User: How can a small protein grip a surface that mixes hydrophobic side chains, exposed loop backbone and scattered charges? The target is subunit alpha of an archaeal acetate–CoA ligase (ADP-forming) II, possibly just one domain of it.

Target sequence: MNVAVIGASADRKKYGNKAVRAWIAAGHSVYPVNPKENEIEGIRCYKSISEIPVNVDVATLYLPPSAAVLALDQIAEKKVGLVYVNPGVESPELSAKGKTLKLRLINACSILAAGQDPEKL

Starting minibinder, 71 residues: MKPFSEMSTEEQYEALQSLPATRAQVEGLRRMREKNGGYPNYDGDEASEENKKSFERALKEHEERLARLEQ

Here is the predicted structure of the unmutated complex.
């Protein structure tokens, strides 16, 4: 599947970097998104999910709650099939907006869901 | 259950609500809180209290689901 990591990081200690590595290890094509980076883990980094040139099946959010709420508009426009709302990203506003936009949100750590151990990444 | 790498988005969504997946999330989130001295910090947000409250809501949700599934 095509997986967008929104809020990806070049810092290997951050969950936004660990997630890029975890979803690659799970056998998926990973598209990092961070407007401040050109490349993460040797992979082209996009300024927004809208700029990814393929369909996006999964988006996984590593953003503060308020920024995550703003990001949902472009995620909905991209017609993403599943959105992981990682721990620390969730808010009642995010959940309500996701429902309004008819997005499938799941509150879960996507690294653990991919069968990886964040401590070993 | 098929390998995660072979799951569709719908299959992932359903699998994540199962007893084993819920248990793994509870255990993993508790370990994250213990090991990191706190909570994930995401780029562009300096308000640790917002992140902490959000994390605790997510953990509580999984704990409540686990309790229901184990009944």
């Amino acid at each position: 599947m095509n997986v967008a990591v929104i809020g990806a990081s070049a810092d290997r200690k951050k969950y936004g970097n660990k997630a890029v590595r975890a979803w690659i290890a799970a056998g998926h094509s990973v598209y990092p998104v961070n407007p401040k980076e050109n490349e993460i883990e040797g992979i082209r980094c996009y300024k927004s999910i809208s700029e990814i040139p393929v369909n996006v099946d999964v988006a996984t959010l590593y953003l503060p709650p308020s920024a995550a709420v703003l990001a949902l508009d472009q995620i909905a426009e991209k017609k993403v099939g599943l959105v992981y709302v990682n721990p620390g990203v969730e808010s009642p506003e995010l959940s309500a907006k996701g429902k309004t936009l008819k997005l499938r949100l799941i509150n879960a750590c996507s690294i653990l869901a991919a069968g990886q151990d964040p401590e070993k990444l | 259950m098929k390998p995660f790498s072979e799951m569709s988005t719908e299959e992932q969504y359903e699998a994540l609500q199962s007893l084993p997946a819920t248990r793994a999330q509870v255990e993993g989130l508790r370990r994250m809180r213990e090991k990191n001295g706190g909570y994930p910090n995401y780029d562009g947000d300096e308000a640790s209290e917002e992140n902490k409250k959000s994390f605790e809501r997510a953990l509580k949700e999984h704990e409540e689901r686990l309790a229901r599934l184990e009944q």

Advisor: It has to cover the hydrophobic groups while giving buried polar atoms hydrogen-bond partners. All structures and binding effects here are computed predictions, not measurements. The binder's first helix lies across target L82, Y84 and I106, its second runs past target C109, and its third follows the loop from target P87 to E90. Each variant is compared with the parent, the best design up to that point.

User: What does E10F+Q25K+E61Q do?

Advisor: It underperforms in silico by a wide margin. Binder F10 touches target R104 but cannot keep the salt bridge. K25 hydrogen-bonds to the backbone of target N107 instead of C109, while Q61 loses its bond to N107. Several polar links change together, so none can be singled out.

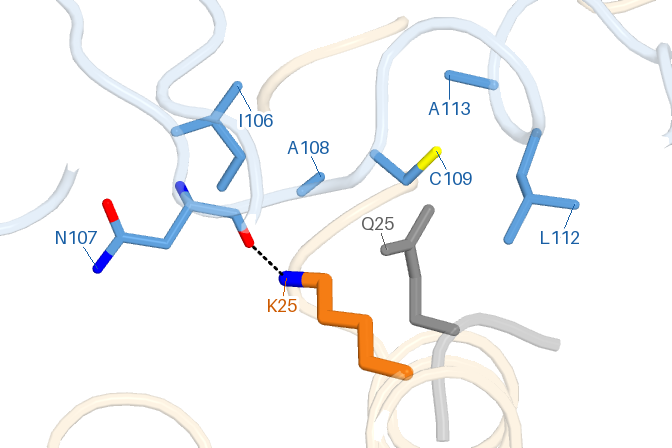
Q25K near target N107, A108 and C109, with the old side chain gray, the new one orange and target residues blue. In every panel, a dashed line is a polar contact in that particular model; the discussion ignores those that don't recur across predictions.

User: And Q25E+R31N+H62A?

Advisor: This variant underperforms badly in silico. Glutamate lacks glutamine's amide donor, and binder E25 loses the bond to target C109's backbone. N31 gives up the salt bridge with target E119, and A62 the backbone bond to target N107. Any of these losses could contribute.

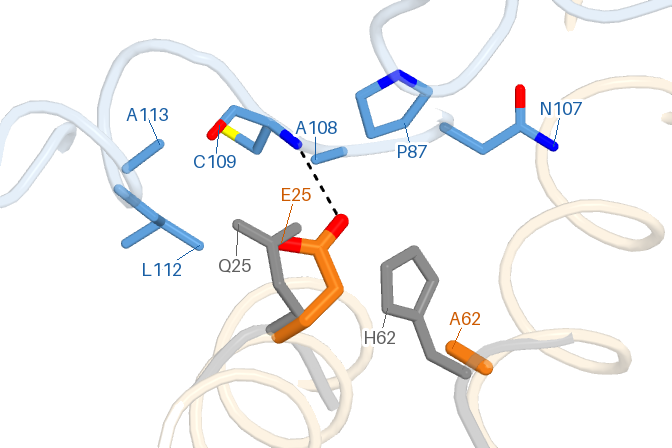
Q25E and H62A with target N107, A108 and C109.

User: How does S5D+Y13N+H62Y fare?

Advisor: In silico, it falls far below the parent. Binder D5 now touches target H28, and Y62 preserves the backbone bond to target N107. N13 no longer reaches target L82, so poorer hydrophobic cover is a plausible, unisolated cause.

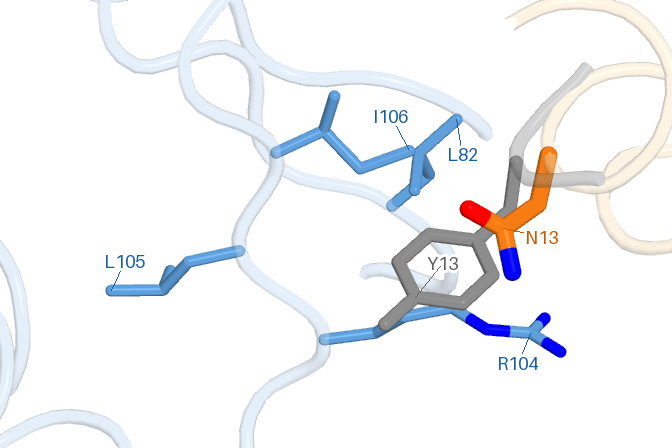
Y13N with target L82, R104 and I106.

User: What about F55L alone?

Advisor: It underperforms in silico. Binder F55 rests against target P87, whereas leucine finds no stable contact. Aromatic faces pack well against proline rings, which probably explains why a smaller hydrophobic group is a poor substitute.

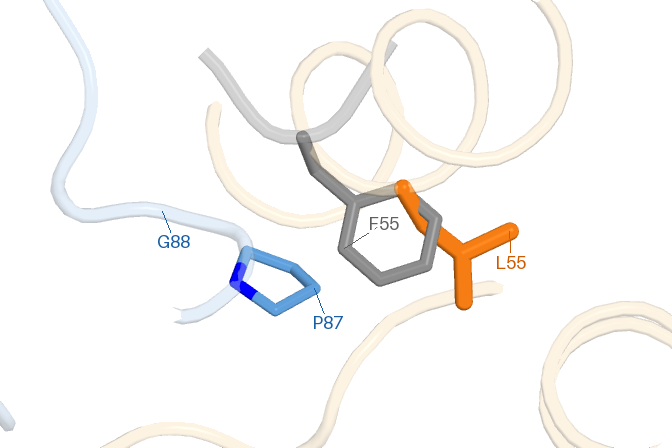
F55L beside target P87 and G88.

User: How does L16A+R31K+Y42R compare?

Advisor: The combination underperforms in silico. Binder A16 keeps target I106 but loses Y84 and A113, and K31 shifts its salt bridge from target E119 to D117. R42 leaves the pocket of target Y62, L63, G88 and V89. Their separate effects are unresolved here.

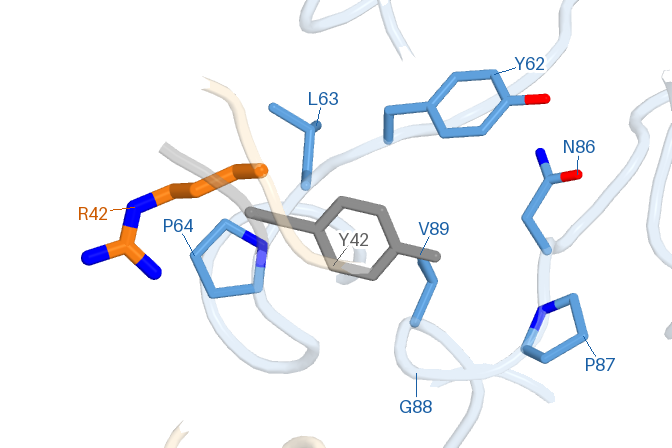
Y42R with target Y62, L63, P87, G88 and V89.

User: What happens with F4L+E10A+L29Y?

Advisor: It outperforms in silico and becomes the parent. Binder L4 keeps only target A113 from phenylalanine's broader patch, A10 drops the salt bridge to target R104, and Y29 stays on target P87. Binder S5 gains a backbone hydrogen bond to target H28, and binder M32 reaches P87. Better seating may outweigh the losses, but no single mutation earns the credit.

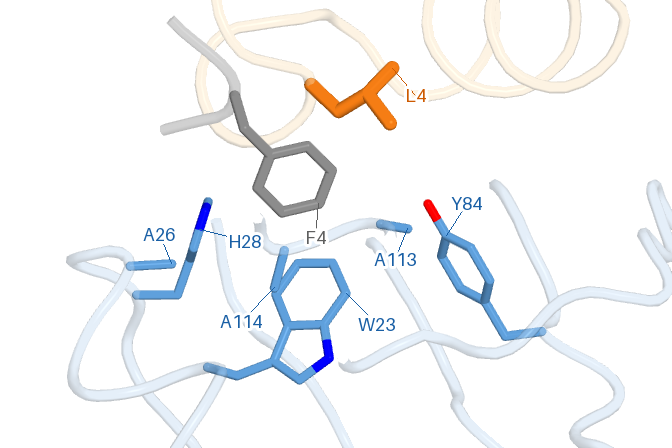
F4L with target W23, A26, A113 and A114.

User: What does Y42N do to that parent?

Advisor: It performs about the same in silico. Binder Y42 fits among target Y62, L63, P64, G88 and V89 and hydrogen-bonds to the P87 backbone, while asparagine holds none of these. The contacts do not explain why that costs so little.

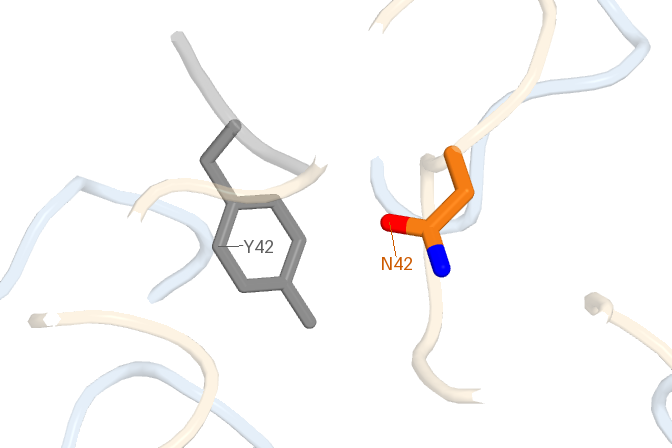
Y42N, with the old binder overlaid on the new pose and no target residue near enough to draw.

User: And A10V+Q12N+E61D?

Advisor: Together they underperform in silico. Binder V10, like alanine, only grazes target R104. N12 and D61 are each a methylene shorter than before and lose their hydrogen bonds to target Y84 and N107, respectively, suggesting that reach matters.

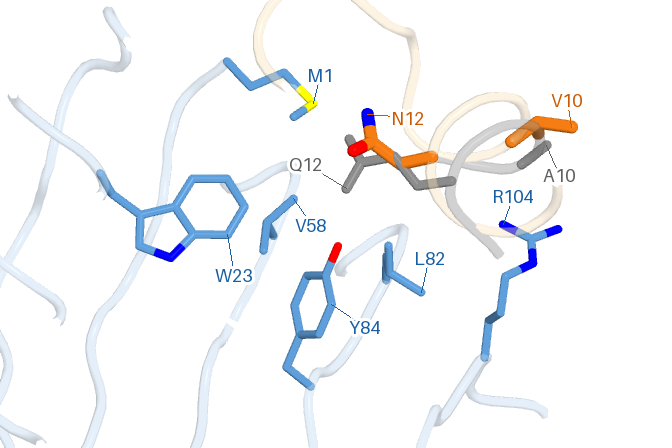
Q12N and A10V with target L82, Y84 and R104.

User: How does E50D fare?

Advisor: There is no clear change in silico. Binder E50 lies against target P65, which aspartate only brushes. With the negative charge retained, that packing seems dispensable.

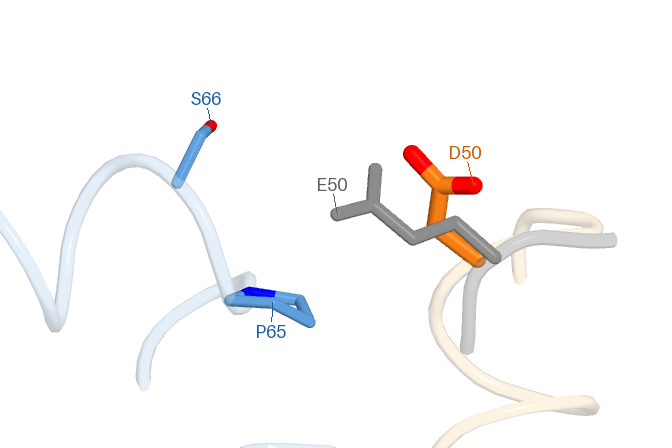
E50D beside target P65 and S66.

User: What about L16A by itself?

Advisor: It outperforms in silico and is carried forward. Binder A16 still touches target I106 but releases Y84. Meanwhile binder P3 meets target G115, and binder L4 forms a backbone-to-backbone hydrogen bond with target A113. The smaller side chain may let the N-terminal segment settle closer. This also hints that the earlier triple suffered from its other mutations, though its parent differed.

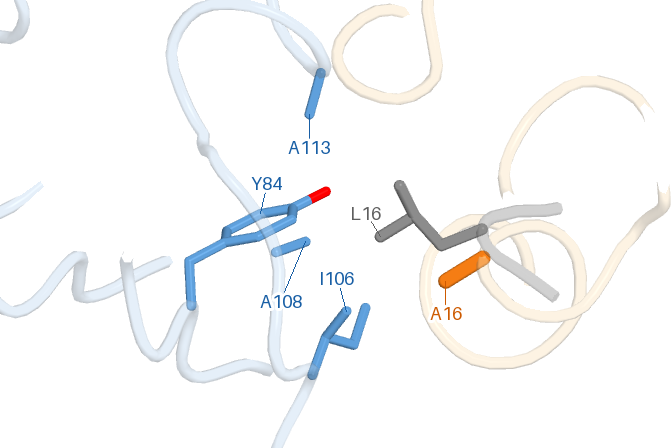
L16A with target Y84, I106 and A113.

User: What does L4Y do?

Advisor: Tyrosine underperforms in silico. Binder Y4 scarcely meets target A113, and the backbone bonds from binder positions 4 and 5 to that residue disappear, as does binder P3's contact with target G115. The ring is probably too bulky for this arrangement.

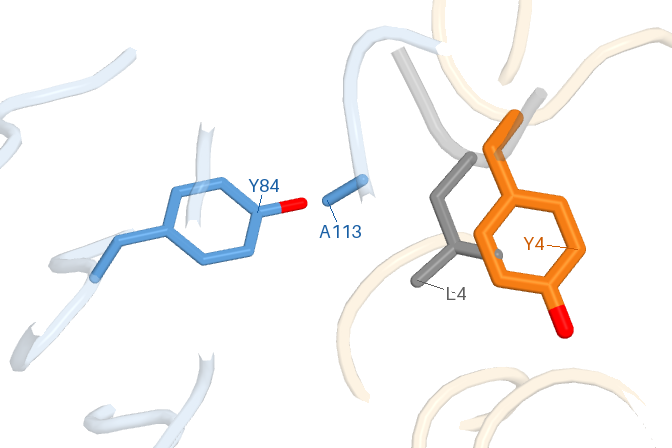
L4Y with target Y84 and A113.

User: How does Y29M+Y42I+S54K compare?

Advisor: It underperforms heavily in silico. Binder M29 stays on target P87, and I42 touches only that proline. K54 loses serine's hydrogen bonds to the backbone of target G88, V89 and E90. Since position 42 tolerated asparagine, S54K is a reasonable suspect, though it is not isolated.

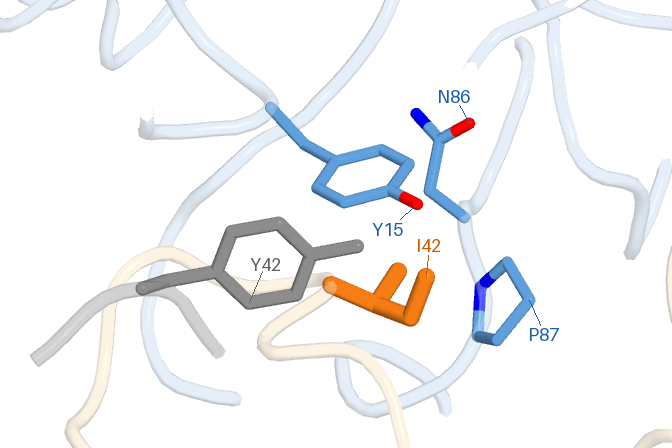
Y42I with target Y15, N86 and P87, the old binder overlaid on the new pose.

User: And N41S?

Advisor: It matches the parent in silico, which stays as it is. Binder S41 hydrogen-bonds to target K14 just as asparagine does, so either small polar group appears adequate.

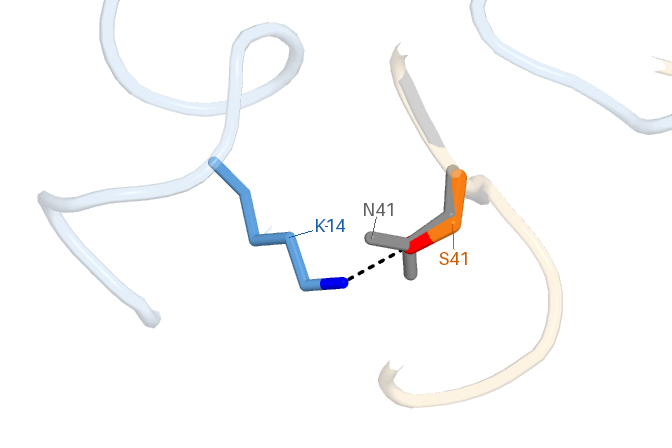
N41S beside target K14.

User: What happens with L4K+M7K+E50R?

Advisor: In silico, the trio underperforms. Binder K4 loses both packing and backbone bonding to target A113, and K7 has no lasting contact, where methionine hardly had any. R50 keeps target P65 but loses the bond to the S66 backbone. Either the loosened N-terminus or that lost bond could be responsible.

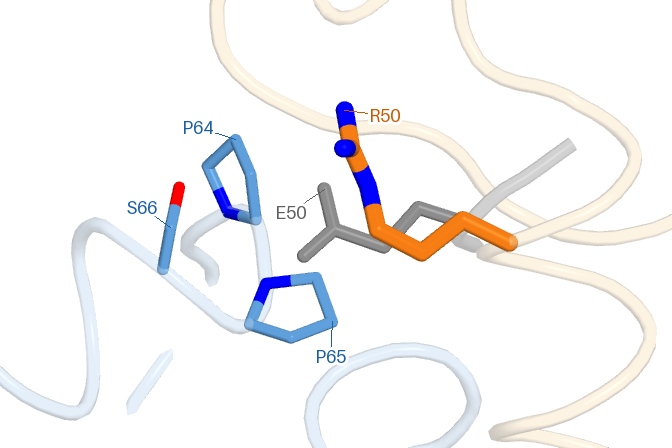
E50R with target P64, P65 and S66.

User: What about Q25T?

Advisor: This single mutation underperforms sharply in silico. Binder Q25 lies along target A108 and C109 and bonds to the C109 backbone, which threonine seems too short to reach. Binder S54 also loses its bonds to target G88 and V89, suggesting a wider shift. Lysine and glutamate missed the same C109 bond.

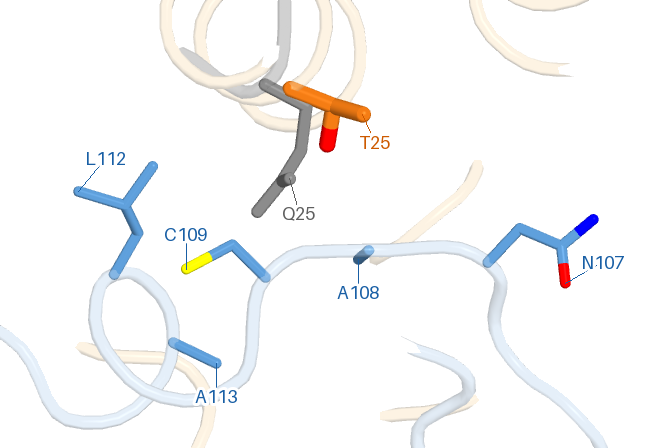
Q25T with target N107, A108 and C109.

User: How does G44V+E50I+R57L fare?

Advisor: It underperforms the parent in silico. Binder V44 loses glycine's backbone bond to target K14, and I50 cannot bond to target S66. L57 retains target P92 but gives up the salt bridge and backbone bond with E90. Trading polar links for hydrophobic bulk seems unhelpful, though the blame cannot be divided.

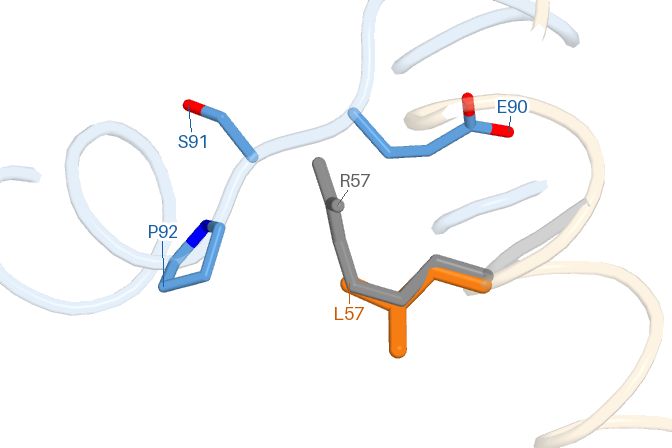
R57L with target E90, S91 and P92.

User: And Y29L+K35R+S54A?

Advisor: The variant underperforms by a large margin in silico. Binder L29 still meets target P87, and R35 adds a salt bridge to target E119. A54, however, has no hydroxyl for the backbone of target G88, V89 and E90. Both variants replacing S54 fare very poorly, but both also replace Y29, so either position could matter.

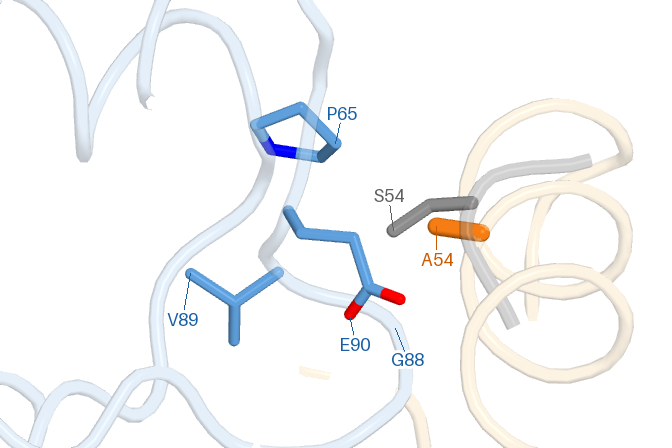
S54A with target G88, V89 and E90.

User: What does E50H do?

Advisor: Histidine underperforms in silico. Binder H50 keeps target P65 but loses the S66 backbone bond, as arginine and isoleucine did, and binder N41 lets go of target K14. Given aspartate's neutral result in an earlier parent, a carboxylate seems preferred here.

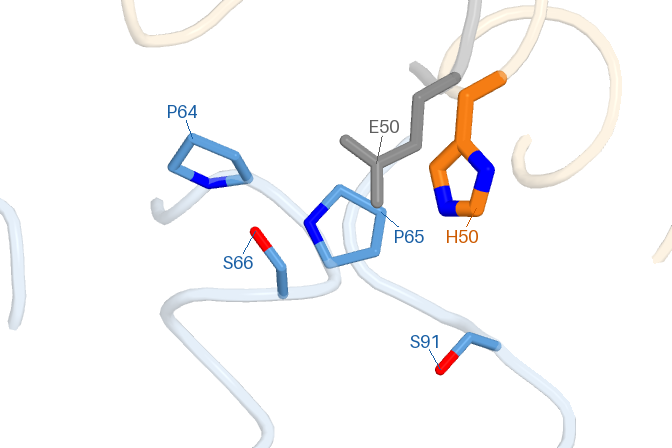
E50H with target P64, P65 and S66.

User: How does A10D compare?

Advisor: It is level with the parent in silico. Binder D10 forms a salt bridge with target R104, which alanine hardly reaches. Surface ion pairs compete with water, which may explain the lack of gain.

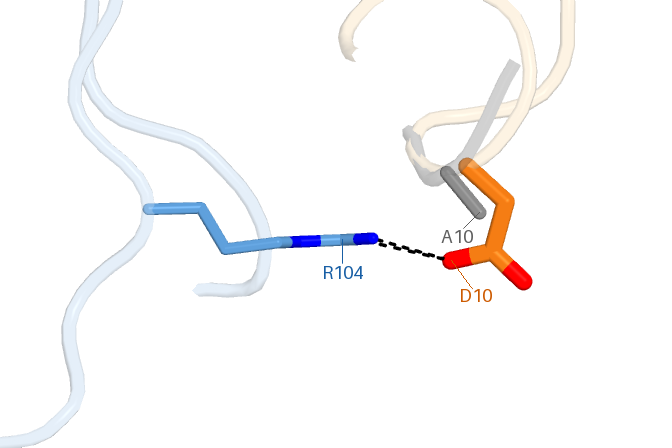
A10D beside target R104.

User: Which design is best overall, and what does this target want?

Advisor: The best carries F4L+E10A+L29Y+L16A. It outperforms the starting design in silico, and its interface is predicted with confidence.

Final sequence: MKPLSEMSTAEQYEAAQSLPATRAQVEGYRRMREKNGGYPNYDGDEASEENKKSFERALKEHEERLARLEQ

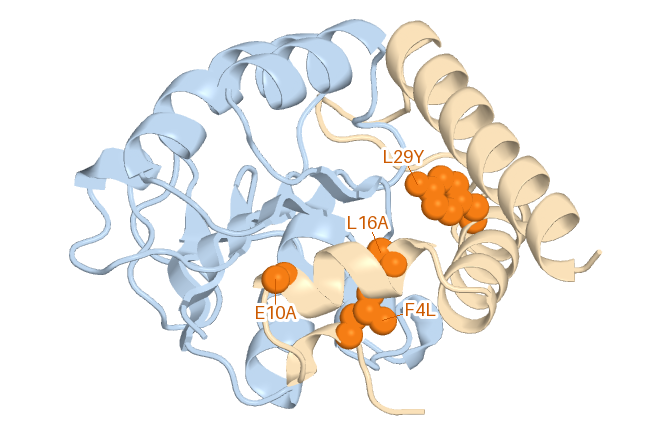
The final complex, with the target pale blue, the binder pale orange and side chains differing from the start as orange spheres.

The predictions favor well-fitted polar groups against exposed target backbone. Single mutations support binder Q25 at target C109 and an acid at binder position 50, near target S66. They also support an aromatic ring at binder 55 on target P87, alanine at 16 beside target I106, and leucine over tyrosine at 4 beside target A113.

Combined mutations suggest, less firmly, keeping binder S54 and R57 on the target's G88–E90 loop, Q12 and Y13 over target Y84 and L82, Y29 on target P87, and E61 and H62 at target N107. Binder positions 10, 41 and 42 tolerate some change. The predictions argue against shortening Q25, removing the ring at 55, crowding positions 4 and 16, or counting on an extra surface salt bridge to improve binding.